# A helical minibinder against Cas2

The starting design is a 92-residue helical minibinder that lays its fourth helix across the CRISPR-associated endoribonuclease Cas2 of Syntrophoarchaeum. Every structure and binding outcome described here is predicted, not measured.

Target sequence: MKNDRLIFVAYDIKDDKIRTKVSRRLVYYGLVRVQFSLFRGYIPTKDKTILEEELRELVDESKDKIHIIELCKVCKDKIRTIGDVPPPTPQHLIV

Starting design: SLVRELLEQTPGKGPSAITEAAEQLVAAGVPEAQVEKEAEAFYAQKRAELKANSKGMSAEEVEANYQYLMDDLDHFLDRVKLTLRKKRRRQQ

Predicted complex (target, then binder):
Amino acid sequence: MKNDRLIFVAYDIKDDKIRTKVSRRLVYYGLVRVQFSLFRGYIPTKDKTILEEELRELVDESKDKIHIIELCKVCKDKIRTIGDVPPPTPQHLIV
Amino acid sequence: SLVRELLEQTPGKGPSAITEAAEQLVAAGVPEAQVEKEAEAFYAQKRAELKANSKGMSAEEVEANYQYLMDDLDHFLDRVKLTLRKKRRRQQ
């Protein structure tokens, strides 16, 4: 997508139920899990803002940490990967 | 109902369509409890329709669609609450 941003989301969430809900929401927005607590994918800029608002509501800011990292198109070529990691793909909801 | 009408327009359009539906319902002044009750009923009907119309689908396909409906409802309800909180903050 022309206006999609490559996004990484890394988190450290203590409560198991909150952690599961966060991971499901990241998949719902089209991100793919690449490590236990690291998700990656392309989402529209509008969706990034909406997702950030929703994640802030889901977590306990006193205990939990989330990093949302947006990369420009040229910066994605500088990502280095060790190990077998799936490539990012845009998600389209199919029903 | 307005809740049903707006939610029926969201399939296949991604998370932003759910967000727009929630924002429109809050702006229209529909009480939160009514929105929640009607949304739960809407998705319960969609799940029942999925079960009734699952002939020819693998068990994996049925489960994936069921999970998507549950995630849709969860996202919608969270968005309604968030939208109401944002509205209260602006009125302060």

Along helix 4, binder Y68, D71, D72 and H75 gather around target Y28. Binder D74 and D78 pair with target K21 and R25, while binder R79, R85 and K86 face the target's acidic E53, E54 and E57. From helix 2, binder P15 rests against target Y28 and Y29. Each mutant is made from, and compared with, the best design so far, called the template.

## 1. K86→A

Binder K86, in helix 4, forms a salt bridge with target E53. With alanine in its place, interaction with the target is predicted to be disfavoured. A86 makes no lasting contact, which suggests that the ion pair contributes even at the edge of the interface.

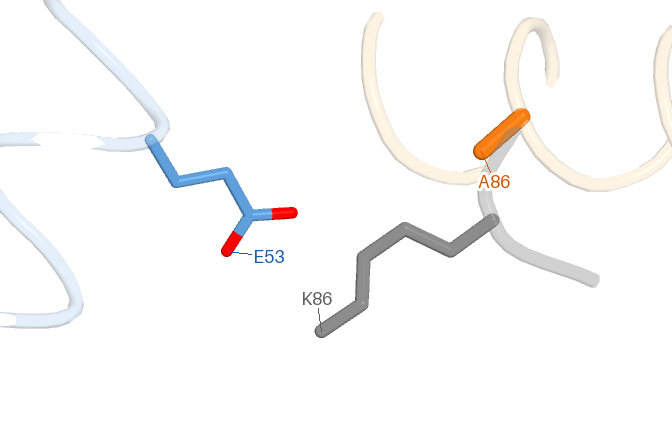
K86→A beside target E53, with the old side chain gray, the new one orange and the target residue blue. Here and below, any dashes link polar atoms that lie close in one sampled model; only those that persist from model to model count as bonds in the text.

## 2. P11→V

Binder P11 lies in a loop, without a persistent target contact. In terms of predicted binding, valine makes the mutant superior to the template, and it is carried forward. V11 has no steady partner either, but binder P15 and S16 gain contacts with target D47, and binder H75 settles against target E54. Removing the proline ring may let the loop seat helix 2 better.

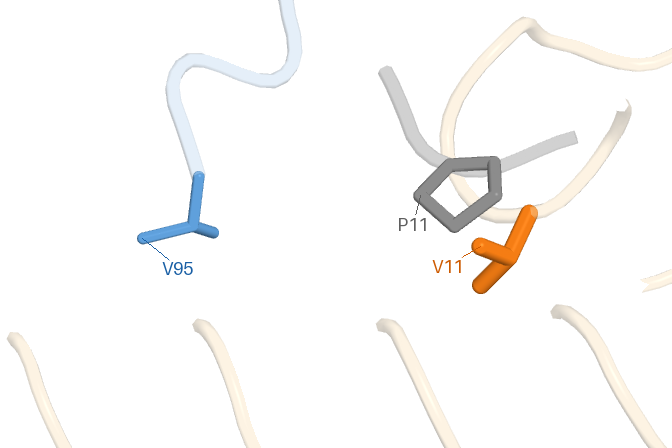
P11→V, shown with target V95.

## 3. D72→I

Binder D72, in helix 4, lies against target Y28 and hydrogen-bonds to it. The modelled effect of isoleucine is greatly reduced target engagement. I72 only grazes the ring, and binder H75 loses its hydrogen bonds to target Y28 and Y29. New packing by binder I18 and H75 apparently cannot make up for this polar network.

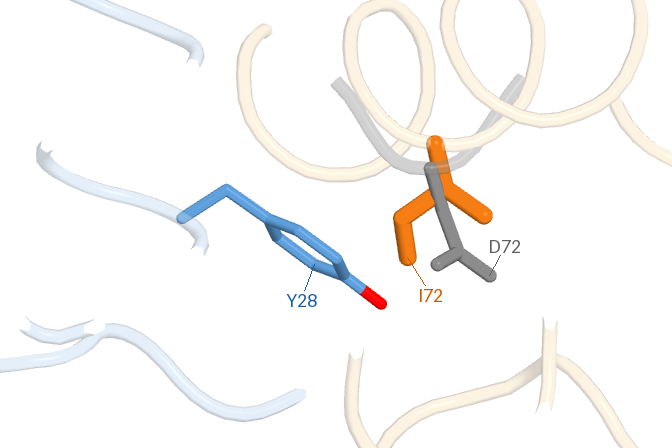
D72→I, shown with target Y28.

## 4. D74→Y

Binder D74, in helix 4, forms salt bridges with target K21 and R25. Predicted affinity following replacement by tyrosine turns out much lower. Y74 merely brushes target R25, binder D78 loses its bridge to target K21, and binder P15 leaves target D47. Lost charge is the likely cause, perhaps compounded by bulk.

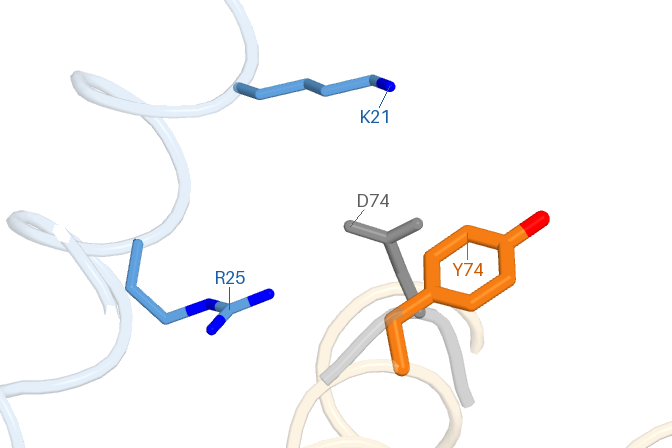
D74→Y, shown with target K21 and R25.

## 5. D74→A

The same binder aspartate, partner of target K21 and R25, now becomes alanine. When this replacement is introduced, the modelled complex is weaker. A74 hardly reaches target R25. No other contacts are lost, so the missing salt bridges probably account for the result.

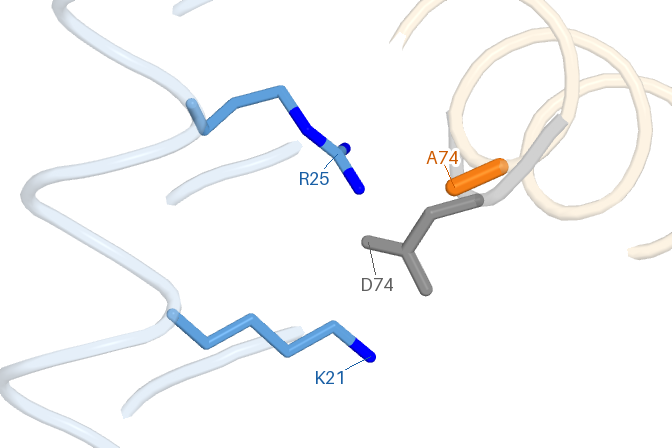
D74→A, shown with target K21 and R25.

## 6. D74→Q

Glutamine puts a neutral amide where binder D74 pairs with target K21 and R25. For this mutant, computed affinity falls relative to the template. Q74 only skims target R25, binder Y68 parts from target L93, and binder H75 loses its hydrogen bond to target Y28. Polarity alone seems a poor substitute for negative charge.

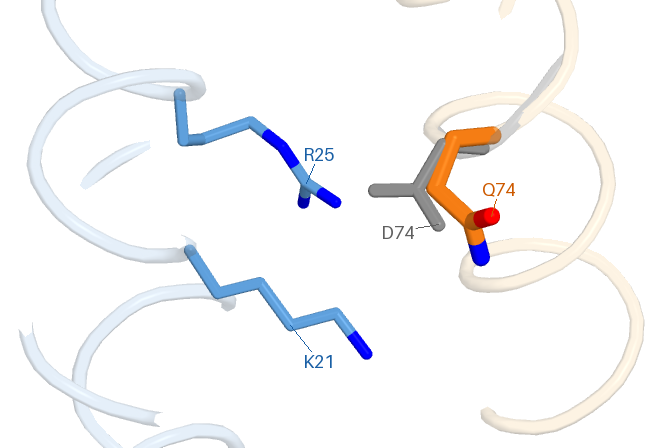
D74→Q, shown with target K21 and R25.

## 7. S16→A

Binder S16, in helix 2, sits against target K46 and hydrogen-bonds to target D47. With alanine here, interaction is predicted to be favoured, and A16 joins V11 in the template. The new residue keeps the packing but gives up the hydrogen bond. Alanine's greater helix propensity may outweigh a bond for which water competes.

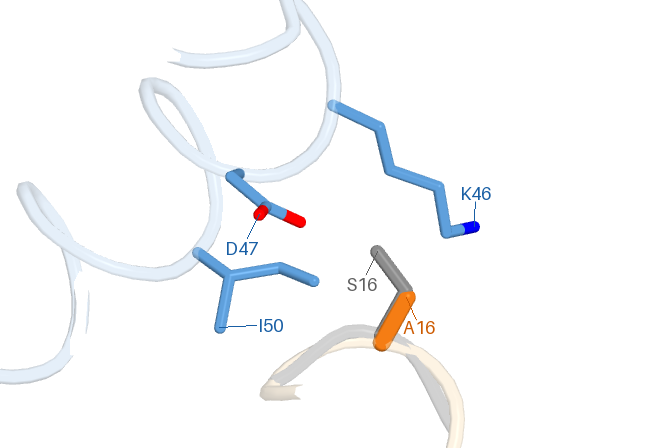
S16→A, shown with target K46, D47 and I50.

## 8. L69→F

Binder L69, in helix 4, makes only glancing contact with target V95. In terms of predicted binding, phenylalanine leaves the mutant far inferior to the template. F69 meets target L93 and binder Y68 gains target H92, but binder N65 loses a hydrogen bond to the backbone of target I94. Binder P15 and R79 also lose packing against target D47 and E54, respectively. Accommodating the ring may disturb the wider fit.

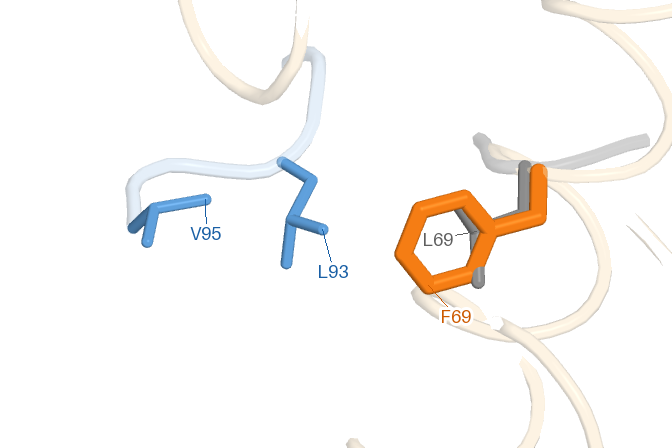
L69→F, shown with target L93 and V95.

## 9. E60→A

Binder E60 belongs to helix 4 but has no stable contact with the target. With alanine, modelled target engagement is comparable to that of the template, which is kept. A60 also lies clear of the target, so this side chain probably matters little to recognition.

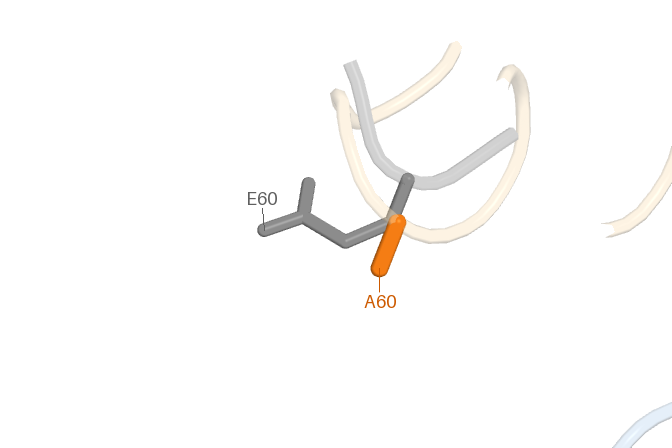
E60→A, with no target residue near enough to draw.

## 10. P15→R

Binder P15, in helix 2, nestles against target Y28, Y29 and D47. Predicted affinity following replacement by arginine turns out much lower. The mutant cannot be placed reliably on the target, so its contacts are unknown. A long, charged side chain plausibly does not fit the space occupied by a compact ring.

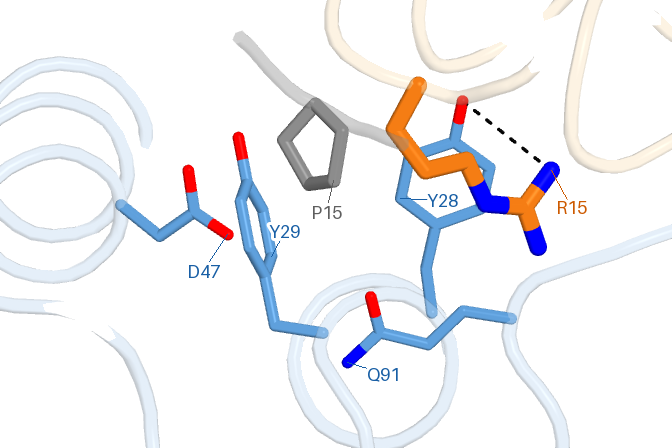
P15→R, shown with target Y28, Y29, D47 and Q91.

## 11. D71→N

In the template, binder D71 of helix 4 forms a salt bridge with target R24 and leans on target Y28. When asparagine is introduced, the complex is expected to be weaker. N71 retains the tyrosine contact but not the bridge. The two side chains are nearly the same shape, which points to charge as the difference.

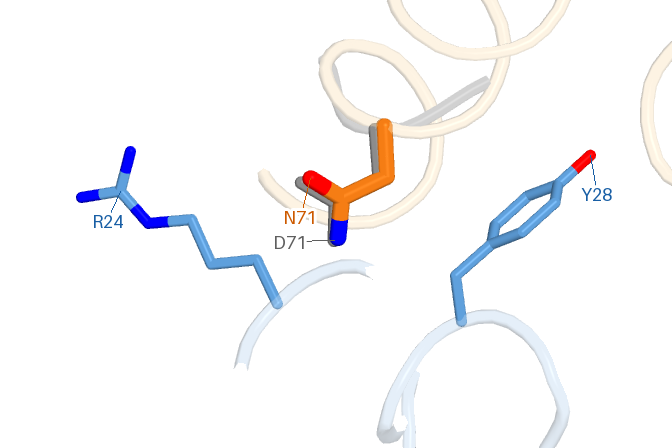
D71→N, shown with target R24 and Y28.

## 12. Q9→E

Binder Q9, in helix 1, has no regular partner on the target. For the glutamate mutant, computed affinity falls. E9 has no partner either, although binder R79 loses its packing against target E54. The contacts do not explain how this remote replacement acts.

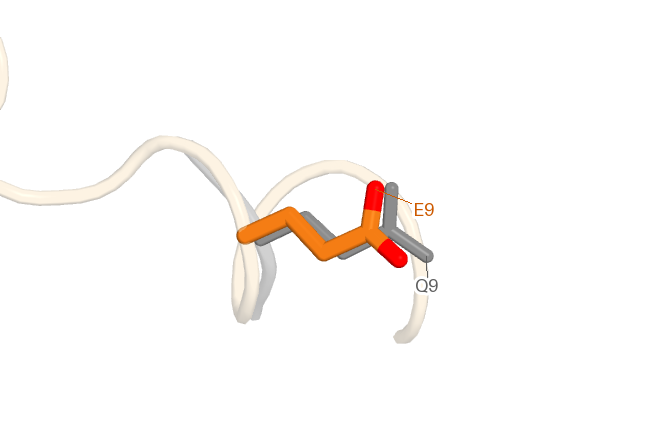
Q9→E, with no target residue near enough to draw.

## 13. D72→E

Glutamate adds one methylene to binder D72, which both touches and hydrogen-bonds to target Y28. In this mutant, interaction is predicted to be favoured, and E72 enters the template. Both contacts survive, while binder Y68 and H75 lose packing against target L93 and E54, respectively. The longer acid may reach the tyrosine with better geometry, though no new contact accounts for the gain.

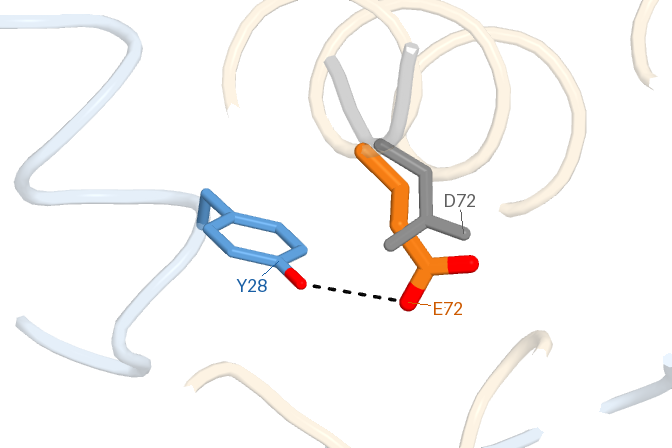
D72→E, shown with target Y28.

## 14. D78→E

Binder D78, one helical turn beyond D74, also pairs with target K21 and R25. In terms of predicted binding, glutamate makes the mutant inferior to the template. E78 keeps both salt bridges, but binder D74 loses both of its own. The longer side chain probably draws the shared partners away from its neighbour.

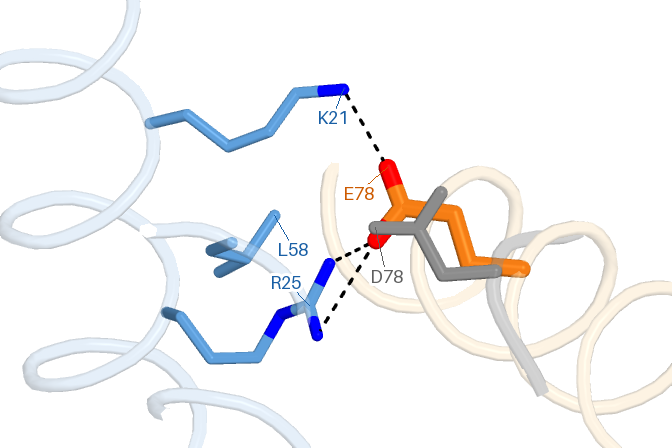
D78→E, shown with target K21, R25 and L58.

## 15. D78→S

Serine puts a small hydroxyl group where binder D78 bridges to target K21 and R25. The modelled effect is sharply reduced target engagement. S78 manages only a hydrogen bond to target R25. Taken with the previous mutant, this suggests that the site needs both the charge and the length of aspartate.

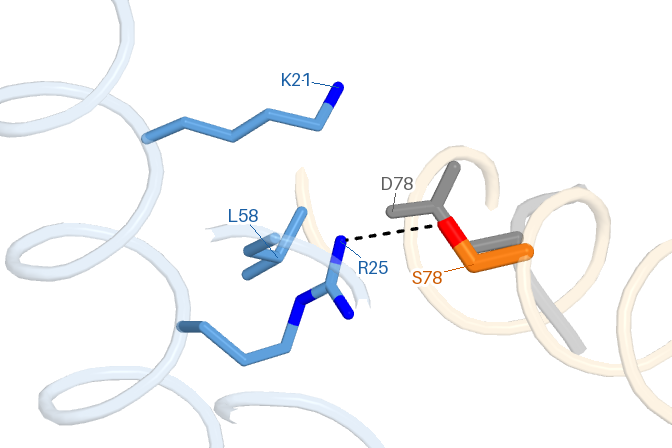
D78→S, shown with target K21, R25 and L58.

## 16. D71→P

Proline replaces binder D71, the partner of target R24 and Y28. Predicted affinity turns out far lower. P71 holds no steady contact, binder D74 loses its bridges to target K21 and R25, and binder R79 loses packing against target E54. Beyond removing the charge, proline probably distorts helix 4, since it cannot donate a backbone hydrogen bond.

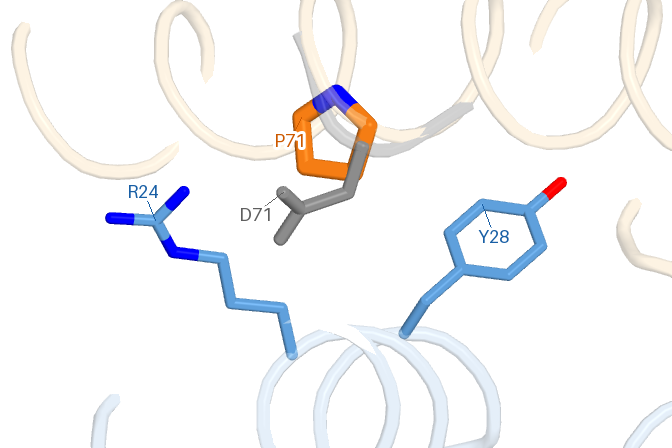
D71→P, shown with target R24 and Y28.

## 17. G14→L

Binder G14, in the loop before helix 2, lightly touches target Y28. When leucine is introduced, the modelled complex is weaker. L14 just reaches target P44 and D47. The backbone of binder A16 gains a hydrogen bond to target D47, and the hydrogen bond to target Y28 passes from binder E72 to H75. Glycine may permit a loop shape that leucine adopts less easily.

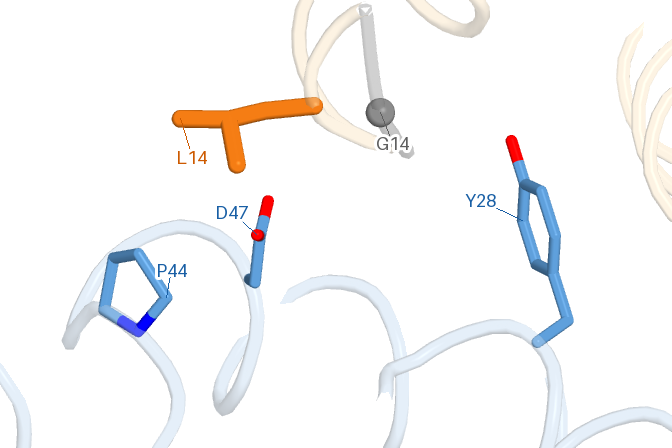
G14→L, shown with target Y28, P44 and D47.

## The final design and what Cas2 wants

The best design carries P11→V, S16→A and D72→E. It is predicted to bind far better than the starting design, and its interface is modelled with confidence.

Final design: SLVRELLEQTVGKGPAAITEAAEQLVAAGVPEAQVEKEAEAFYAQKRAELKANSKGMSAEEVEANYQYLMDELDHFLDRVKLTLRKKRRRQQ

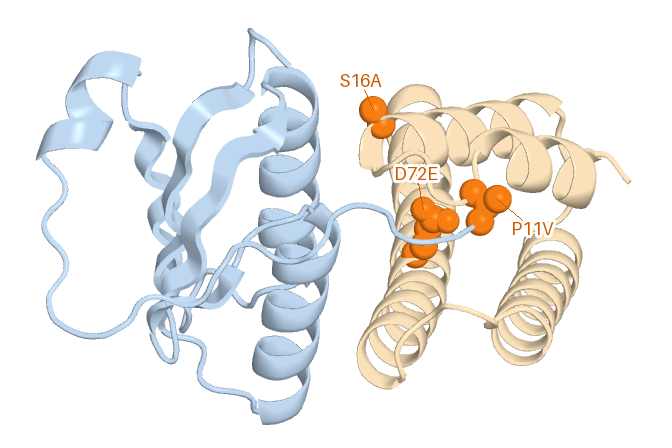
The final complex, with the target pale blue, the binder pale orange and the side chains that differ from the start as orange spheres.

The predictions favour a helix whose charges complement the target's. Aspartates at binder positions 71, 74 and 78 meet target K21, R24 and R25, while binder K86 pairs with target E53. Binder R79 and R85 add salt bridges to the target's acidic patch, and binder Y68, H75 and L82 add packing, although no mutant tests these five.

Around target Y28, the models prefer a hydrogen-bonding acid at binder position 72, with glutamate ahead of aspartate, and a compact proline at 15. In the binder's adjoining loop and helix, they favour valine at 11, glycine at 14 and alanine at 16.

The predictions argue against neutralising the binder's interface charges, lengthening its aspartate at 78, putting proline at 71, or adding bulk at 14, 15 or 69. A replacement that keeps or gains contacts of its own can still lower predicted affinity when its neighbours lose theirs.